# A nanobody against an SMI1/KNR4 family protein

The binder covers a patch of β-strands and neighbouring loops on an SMI1/KNR4 family protein from Flavobacteriales. This surface mixes hydrophobic side chains with polar and charged ones.

Target sequence: MEYKFTTNPYGQKNMSDKMFGIDVATLSQEDWALEGIGWDEWTVEEIQMIIDESKALQGNQTYTYQIVGSDLIIIIDRPLGAYFFSARSEKEEADIIWSFDKFIDFMEQFKAFVRENS

Starting nanobody: QVQLVESGGGMVQPGGSLRLSCAASGFTVRDYLMSWVRRAPGKGPEWVSYIIPGKNAKIYADSVKGRFTISRDNAKNTLYLQMNSLKPEDTALYYCARVKLNGPNGDAYWGQGTQVTVSS

Here is the predicted structure of the unmutated complex.
Amino acid sequence: MEYKFTTNPYGQKNMSDKMFGIDVATLSQEDWALEGIGWDEWTVEEIQMIIDESKALQGNQTYTYQIVGSDLIIIIDRPLGAYFFSARSEKEEADIIWSFDKFIDFMEQFKAFVRENS
Amino acid sequence: QVQLVESGGGMVQPGGSLRLSCAASGFTVRDYLMSWVRRAPGKGPEWVSYIIPGKNAKIYADSVKGRFTISRDNAKNTLYLQMNSLKPEDTALYYCARVKLNGPNGDAYWGQGTQVTVSS
Repeated sequence: MEYKFTTNPYGQKNMSDKMFGIDVATLSQEDWALEGIGWDEWTVEEIQMIIDESKALQGNQTYTYQIVGSDLIIIIDRPLGAYFFSARSEKEEADIIWSFDKFIDFMEQFKAFVRENS
Repeated sequence: QVQLVESGGGMVQPGGSLRLSCAASGFTVRDYLMSWVRRAPGKGPEWVSYIIPGKNAKIYADSVKGRFTISRDNAKNTLYLQMNSLKPEDTALYYCARVKLNGPNGDAYWGQGTQVTVSS
């Protein structure tokens, strides 16, 4: 992976609280929208809920998850995958599109990271 | 109270066009994830398009991509679906939806729907 999980995704000095996310210094231009992940107050339980709800989707159902207001919205669809929309993007299309399996794999790895560092 | 009222449906020949409207009240359309969803006879709901809160980013189901355009007029608090090159398989009851975040879209607020019929 071109990015790595961290407890200080924005590189701020003197942080007293952990912020679980991706080290933004490691993000490529194509993945930059992932910088928004670190704004949420992630727990193992919240990540597991997103995984479970996504796997439970049937037919043409979607699952939507919003990180910190409207900074990053993820729309998950079993046939097509996960669509990421950053509030900081001016694109008229999704900023990132992952397959469903890639999205679940990412969330499982992120969950393991959050569990280890909580 | 939240209300969504769809209009603009009708009967058209294959290849025709229609523009659906969704008048919203009780909330500001710009601030919510909005969607068009359709239900063909004897079938469950099928999402057609989403438009992202606060911006002009959009997503379309593969079956309508290139033919349908979702849009929003914030001054009129109204959502639109421009449907071009209509096909018989587009025949359905079309709903405007305000999507509940952090859950499946089955928990959305829906209007009553507007019927689109494309004669084969």

Residues are numbered sequentially along each chain, not by an antibody scheme. Each variant mutates the working design, meaning the best nanobody so far, in its binding loops (CDR1, CDR2 and CDR3). All structures and outcomes here are computed rather than measured, so real binding may differ.

## 1. What do Ile59Leu and Leu101Gly do?

In CDR2, Ile59 rests against target Tyr83 and Phe85; in CDR3, Leu101 touches target Gln66. Predicted affinity increases, and this variant becomes the working design.

Leu59 lies against target Ile75 and Tyr83. Gly101 makes little contact, but binder Gly103 gains a hydrogen bond to target Thr64. A smaller residue may let CDR3 settle along the strand, though either mutation could be responsible.

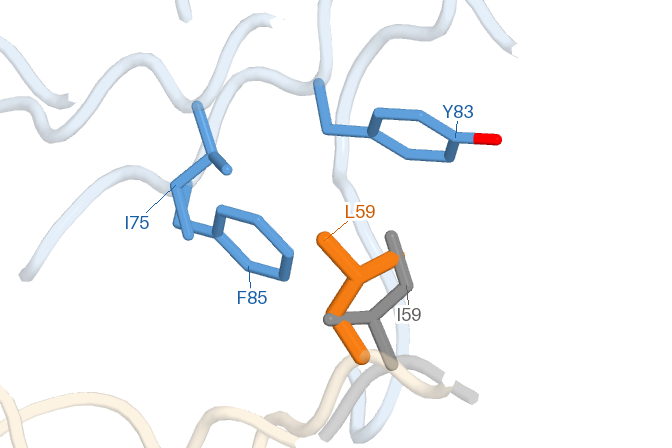
Ile59Leu, with the old side chain gray, the new one orange, and target Ile75, Tyr83 and Phe85 blue. The close-ups each come from a single predicted structure, whose polar contacts are dashed; the text counts only contacts that most of the models share.

## 2. How do Ile52Ser and Gly103Met fare?

Ile52 in CDR2 contacts target Phe85, while the Gly103 backbone in CDR3 hydrogen-bonds to target Thr64. The modelled interaction gets much weaker.

No reliable binding arrangement emerges. Serine may cover the aromatic ring poorly, or methionine may disturb the backbone pairing.

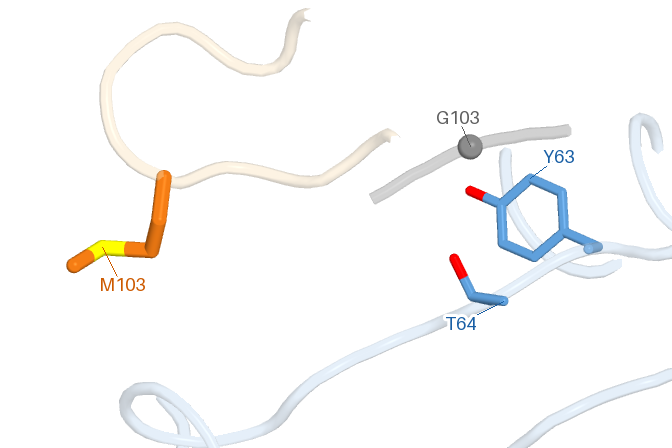
Gly103Met, overlaid on the earlier design's pose, near target Tyr63 and Thr64.

## 3. What follows from Ala57Trp and Asn105Leu?

Ala57 in CDR2 sits against target Phe85 and Glu92. Asn105 in CDR3 touches target Gln61 and hydrogen-bonds to the target Thr62 backbone. Predicted affinity is far lower.

The nanobody cannot be placed with confidence. Tryptophan may be too large for the alanine's space, although this pair does not isolate it.

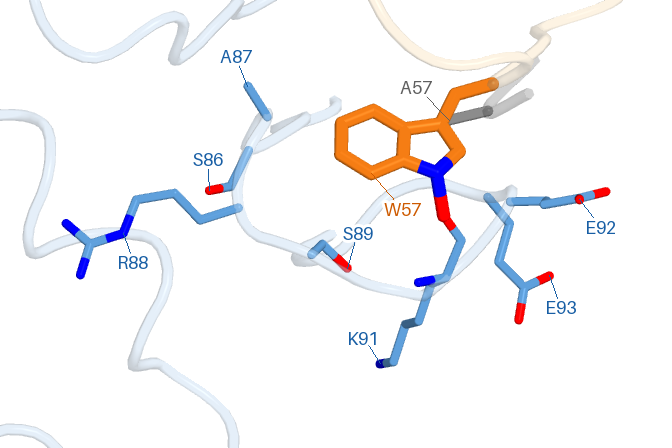
Ala57Trp beside target residues including Ser86, Ser89 and Glu92.

## 4. What happens with Lys55Arg and Asn105Leu?

Lys55 in CDR2 hydrogen-bonds to the target Ser86 backbone and forms a salt bridge with target Asp95. Binder Asn105 meets target Gln61 and Thr62. The modelled interaction gets stronger, and both mutations join the working design.

Arg55 keeps the lysine's bonds, adds hydrogen bonds to the backbone of target Lys91 and Glu93, and touches target Phe85 and Ser89. Its broad guanidinium group probably suits this loop's carbonyls. Leu105 retains backbone pairing with target Thr62, and its acceptance here points to Ala57Trp as the problem in variant 3.

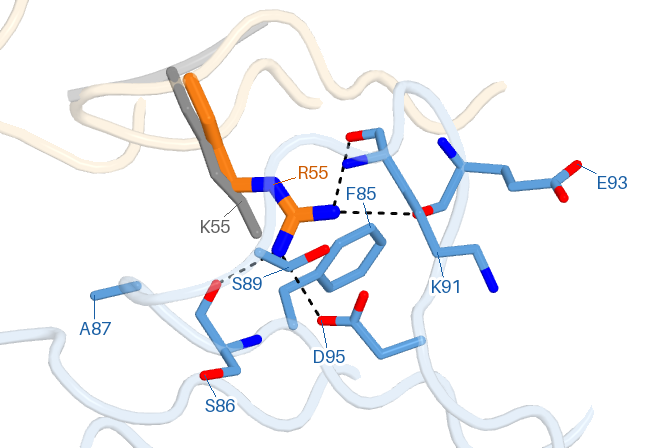
Lys55Arg among target Phe85, Ser86, Ser89, Lys91, Glu93 and Asp95.

## 5. What do Asn102Val and Pro104Arg change?

In CDR3, Asn102 touches target Tyr65 and hydrogen-bonds to the target Gln66 backbone, while Pro104 rests on target Tyr63. Predicted affinity decreases.

Both tyrosine contacts survive, and Arg104 adds a salt bridge to target Glu53. Valine cannot make the asparagine's side-chain hydrogen bond, a loss that may outweigh the gains even though binder Gly101 now pairs with target Gln66.

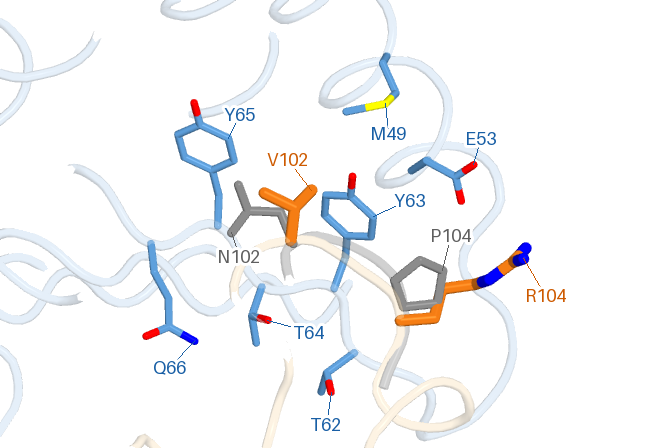
Asn102Val and Pro104Arg with target Glu53, Tyr63, Tyr65 and Gln66.

## 6. What comes of Ile52Tyr and Gly103Leu?

Binder Ile52 meets target Phe85, and binder Gly103 pairs with the target Thr64 backbone. Predicted affinity decreases sharply.

The complex is too uncertain to show new contacts. Both mutations add bulk, so crowding at either site is plausible.

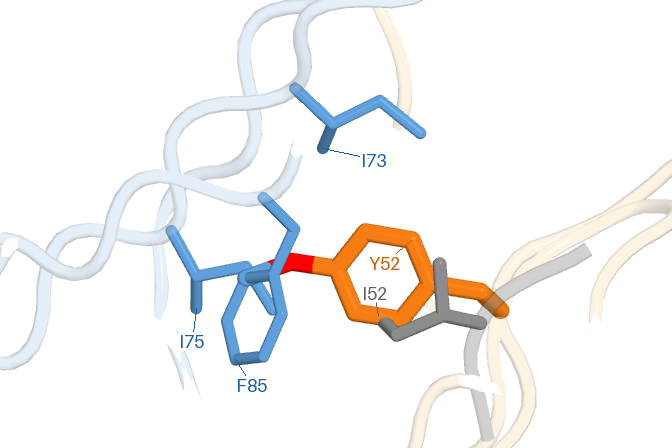
Ile52Tyr near target Ile73, Ile75 and Phe85.

## 7. How does the design respond to Arg55Pro and Gly101Val?

Binder Arg55 bonds to target Ser86, Lys91, Glu93 and Asp95, whereas binder Gly101 only grazes target Thr64 and Gln66. The modelled interaction becomes far weaker.

Pro55 touches just target Ala87, and Val101 reaches target Gln66. Proline has neither charge nor hydrogen-bond donors, so the lost polar network is a likely cause, though valine may contribute.

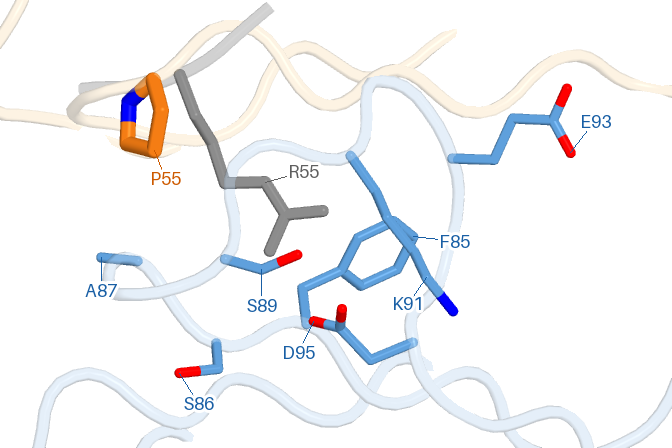
Arg55Pro with target Ser86, Ala87, Lys91, Glu93 and Asp95.

## 8. What is the effect of Ile52Leu and Leu59Ile?

In CDR2, Ile52 contacts target Phe85, and Leu59 contacts target Ile75 and Tyr83. Predicted affinity is much lower.

Leu52 touches target Ile73 and Phe85, Ile59 trades target Ile75 for Phe85, and binder Leu33 leaves target Gln66. These modest shifts do not explain so large a drop.

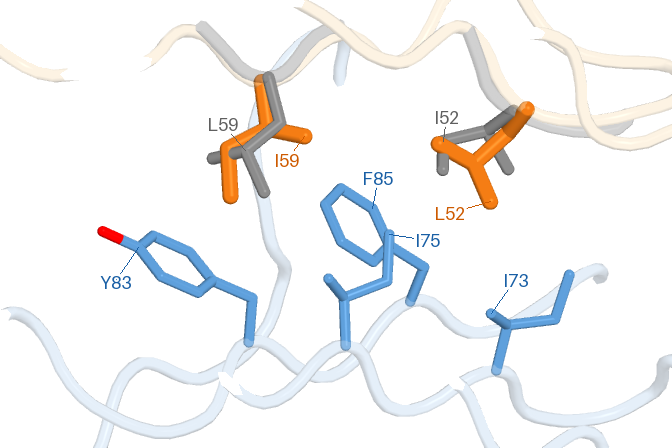
Leu59Ile and Ile52Leu against target Ile73, Ile75, Tyr83 and Phe85.

## 9. Where do Leu33Phe and Gly101Ala lead?

Leu33 in CDR1 lies against target Thr64 and Gln66, which binder Gly101 lightly brushes. The result is a large decrease in predicted affinity.

No dependable complex is predicted. Enlarging residues that face the same stretch of strand may hold the nanobody away from it.

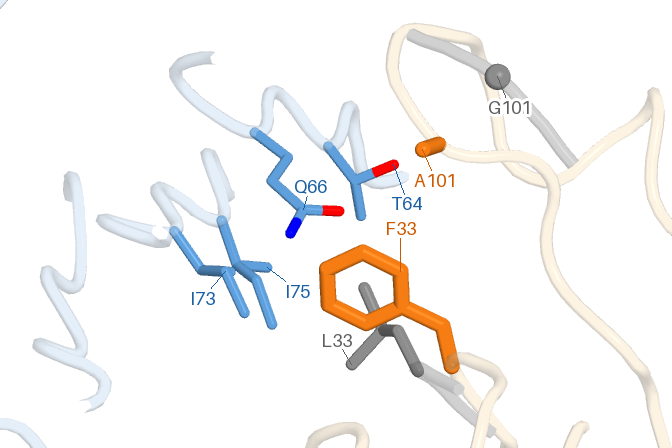
Leu33Phe and Gly101Ala near target Thr64, Gln66, Ile73 and Ile75.

## 10. What do Tyr50Ser and Ile52Ser do?

Tyr50 in CDR2 hydrogen-bonds to target Thr62 and lies across target Thr62, Thr64 and Ile75. Binder Ile52 touches target Phe85. The modelled interaction gets much weaker.

The nanobody's placement becomes uncertain. Small, polar serines probably leave the target's hydrophobic patch poorly covered.

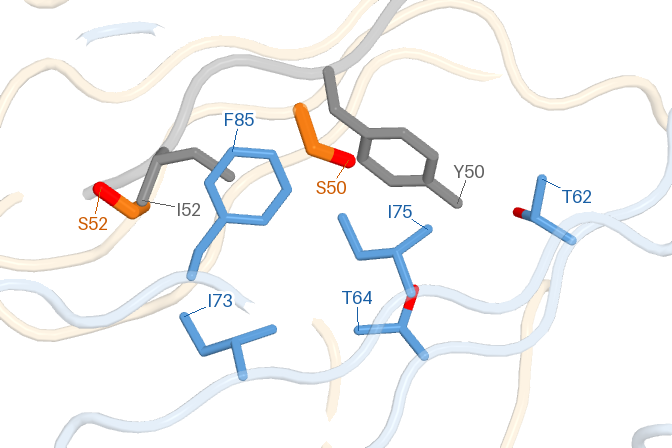
Tyr50Ser and Ile52Ser with target Thr62, Thr64, Ile75 and Phe85.

## 11. How do Tyr50Phe and Pro53Asn fare?

In CDR2, Tyr50 combines ring contacts with a hydrogen bond to target Thr62, and Pro53 rests on target Ile73. Predicted affinity is lower.

Phe50 keeps the ring contacts but lacks the hydroxyl for that bond, and Asn53 only skims target Gln66 and Ile73. Either loss could account for the result.

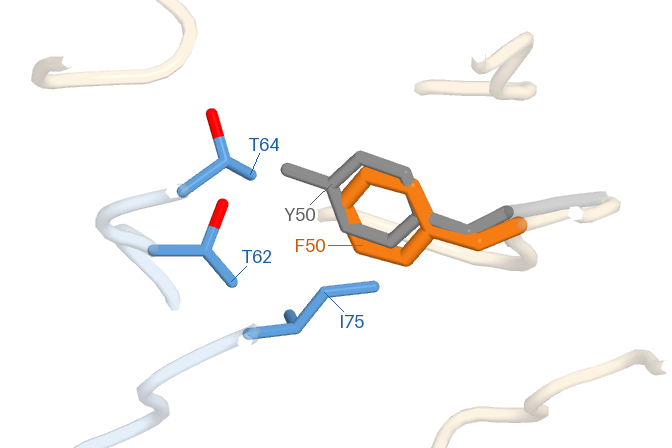
Tyr50Phe beside target Thr62, Thr64 and Ile75.

## 12. What happens with Tyr50Trp and Pro104Met?

Binder Tyr50 contacts target Thr62, Thr64 and Ile75, while binder Pro104 meets target Tyr63. Predicted affinity decreases steeply.

Trp50 covers the same residues without hydrogen-bonding to target Thr62. Met104 moves to target Ala56 and Leu57, and binder Trp47 loses its backbone bond to target Asn60. The larger side chains may displace this part of the interface.

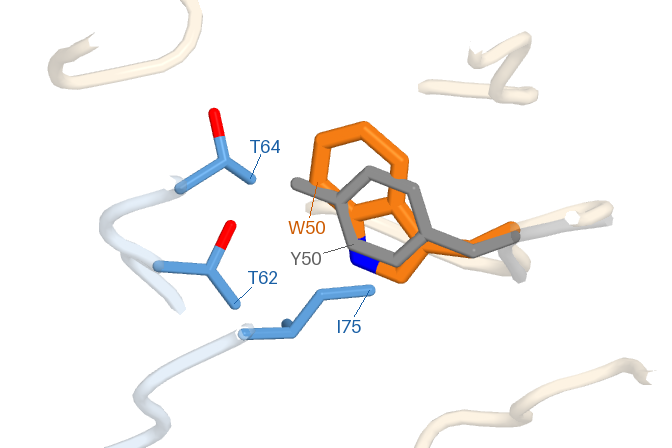
Tyr50Trp beside target Thr62, Thr64 and Ile75.

## 13. What follows from Leu33Thr and Pro104Lys?

Binder Leu33 touches target Thr64 and Gln66, and binder Pro104 sits on target Tyr63. This pair makes the modelled interaction far weaker.

Lys104 forms a salt bridge with target Glu53 but gives up the tyrosine, while Thr33 has only faint contact with target Ile73. The added charge pair apparently cannot make up for the lost packing.

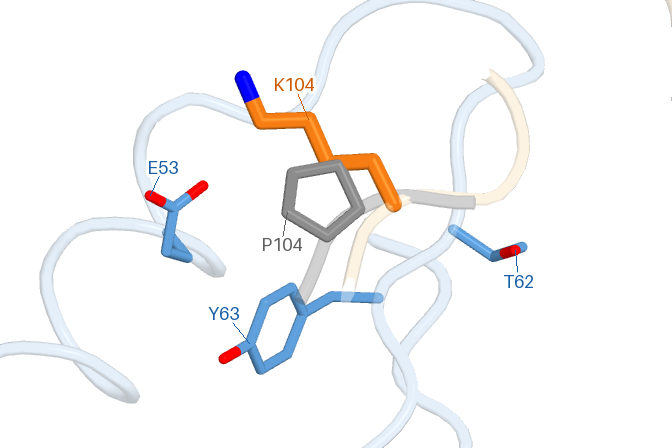
Pro104Lys with target Glu53, Thr62 and Tyr63.

## 14. What do Asn56Tyr and Asn102Val change?

Asn56 in CDR2 hydrogen-bonds to target Glu92. Binder Asn102 touches target Tyr65 and bonds to the target Gln66 backbone. Predicted affinity is far lower.

No trustworthy arrangement is found. Both mutations remove a hydrogen-bonding amide, which may be the cause and would agree with variant 5.

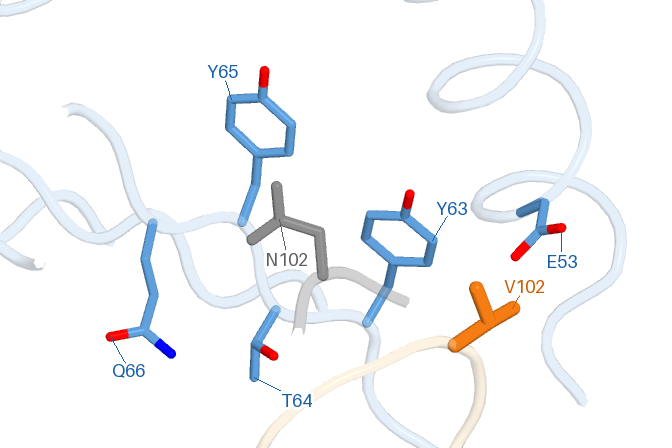
Asn102Val, overlaid on the earlier design's pose, near target Tyr63, Tyr65 and Gln66.

## 15. What comes of Pro104Arg and Gly106Leu?

In CDR3, Pro104 contacts target Tyr63, and Gly106 has no lasting contact with the target. Predicted affinity is higher, so the working design takes both mutations.

Arg104 forms a salt bridge with target Glu53 and, unlike the lysine in variant 13, keeps the tyrosine contact. Leu106 reaches target Gln61, and binder Gly101 pairs with the target Gln66 backbone. Both side chains may help, and Asn102Val now looks the likelier liability in variant 5.

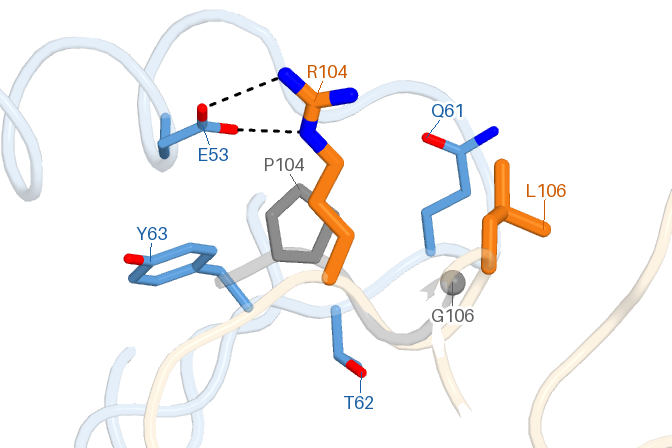
Pro104Arg and Gly106Leu with target Glu53, Gln61, Thr62 and Tyr63.

## 16. What is the effect of Tyr50His and Leu105Pro?

Binder Tyr50 bonds to target Thr62 and touches target Ile75, while binder Leu105 pairs with the target Thr62 backbone. The modelled interaction weakens greatly.

The binding geometry is unresolved. Proline lacks a backbone NH and may interrupt strand pairing, while histidine offers less hydrophobic surface than tyrosine.

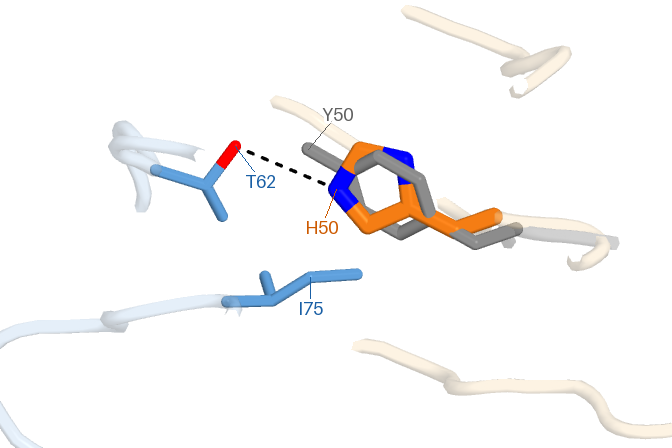
Tyr50His near target Thr62 and Ile75.

## 17. Where do Leu59Asp and Gly101Tyr lead?

Binder Leu59 lies against target Ile75 and Tyr83, and binder Gly101 pairs with the target Gln66 backbone. A large decrease in predicted affinity follows.

The nanobody finds no convincing position. Burying aspartate against a hydrophobic patch is probably costly, and tyrosine may crowd CDR3.

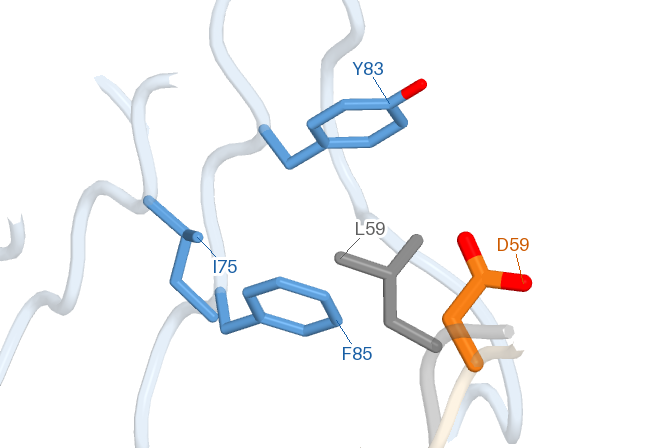
Leu59Asp, overlaid on the earlier design's pose, near target Ile75, Tyr83 and Phe85.

## 18. How does the design respond to Gly103Phe and Leu106Phe?

In CDR3, Gly103 pairs with the target Thr64 backbone, and Leu106 touches target Gln61. Predicted affinity is much lower.

Both contacts persist, and binder Gly101 exchanges its backbone pairing with target Gln66 for another hydrogen bond to that residue. The contacts leave the drop largely unexplained, though strain from replacing glycine is possible.

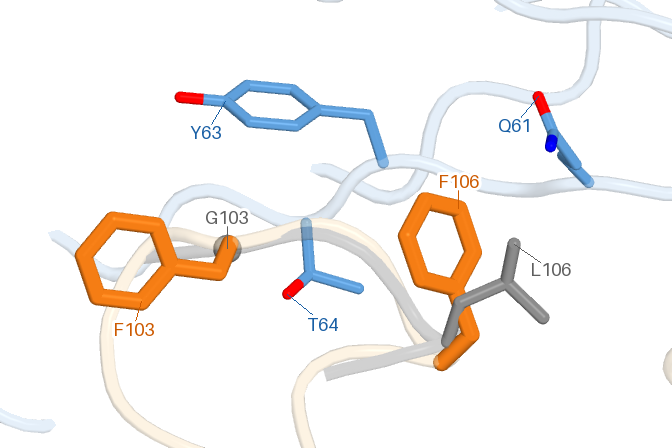
Gly103Phe and Leu106Phe with target Gln61, Tyr63 and Thr64.

## 19. What do Arg55Lys and Leu105Asn do?

Binder Arg55 bonds to target Ser86, Lys91, Glu93 and Asp95, and binder Leu105 pairs with target Thr62. With the starting residues restored, the modelled interaction gets weaker.

Asn105 keeps the pairing, but Lys55 bonds only to the backbone of target Ser86 and Ser89, without a salt bridge. Arginine's wider network probably matters, though the mutations again come together.

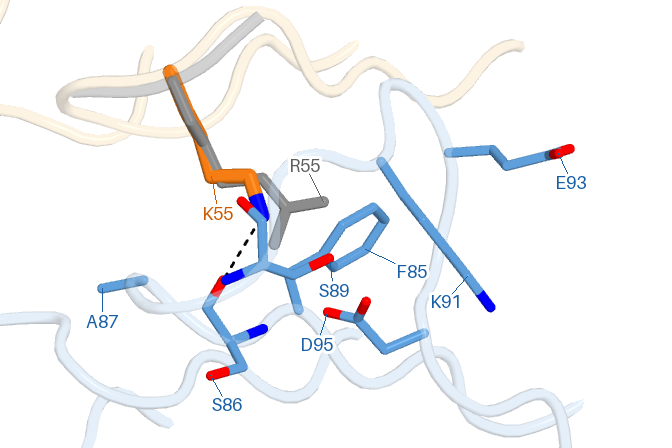
Arg55Lys among target Ser86, Ser89, Lys91, Glu93 and Asp95.

## The final design

Variant 15 is the best overall, carrying Lys55Arg, Ile59Leu, Leu101Gly, Pro104Arg, Asn105Leu and Gly106Leu. Its predicted affinity is far higher than the starting nanobody's, and its interface is modelled with moderate confidence.

Final sequence: QVQLVESGGGMVQPGGSLRLSCAASGFTVRDYLMSWVRRAPGKGPEWVSYIIPGRNAKLYADSVKGRFTISRDNAKNTLYLQMNSLKPEDTALYYCARVKGNGRLLDAYWGQGTQVTVSS

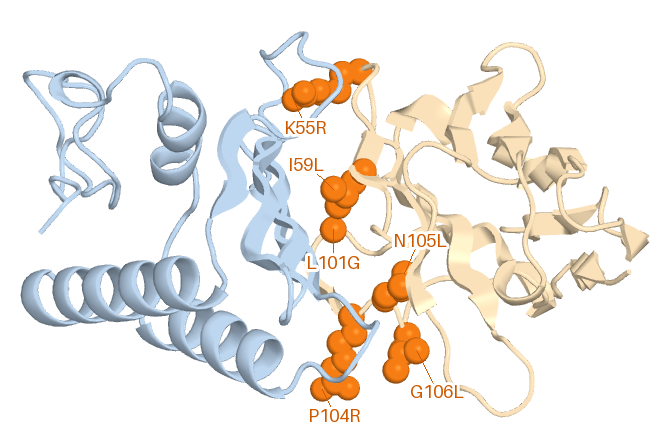
The final complex, with the target pale blue, the binder pale orange, and side chains that differ from the start as orange spheres.

## What this target wants from a binder

Because mutations come in pairs, preferences at single positions are inferences.

Along the target strand, the predictions favor backbone pairing: binder Gly101, Gly103 and Leu105 bond to target Gln66, Thr64 and Thr62, respectively. They favor glycine at binder positions 101 and 103, with a hydrogen-bonding asparagine between them. Binder Arg104 suits both target Glu53 and Tyr63, and binder Leu106 adds contact with target Gln61.

Over the hydrophobic patch of target Ile73, Ile75, Tyr83 and Phe85, they favor closely fitted nonpolar side chains: binder Leu33, Ile52, Pro53, Ala57 and Leu59. Binder Tyr50 supplies both a ring and a hydroxyl, while framework Trp47 contacts target Asn60, Thr62 and Asp77. At the target's polar loop, hydrogen-bond donors are preferred, with binder Arg55 reaching the loop backbone and target Asp95, and binder Asn56 reaching target Glu92.

The predictions argue against added bulk at binder positions 57, 101 and 103, proline at 55 or 105, polar replacements over the hydrophobic patch, and replacing binder Tyr50, Ile52 or Asn102.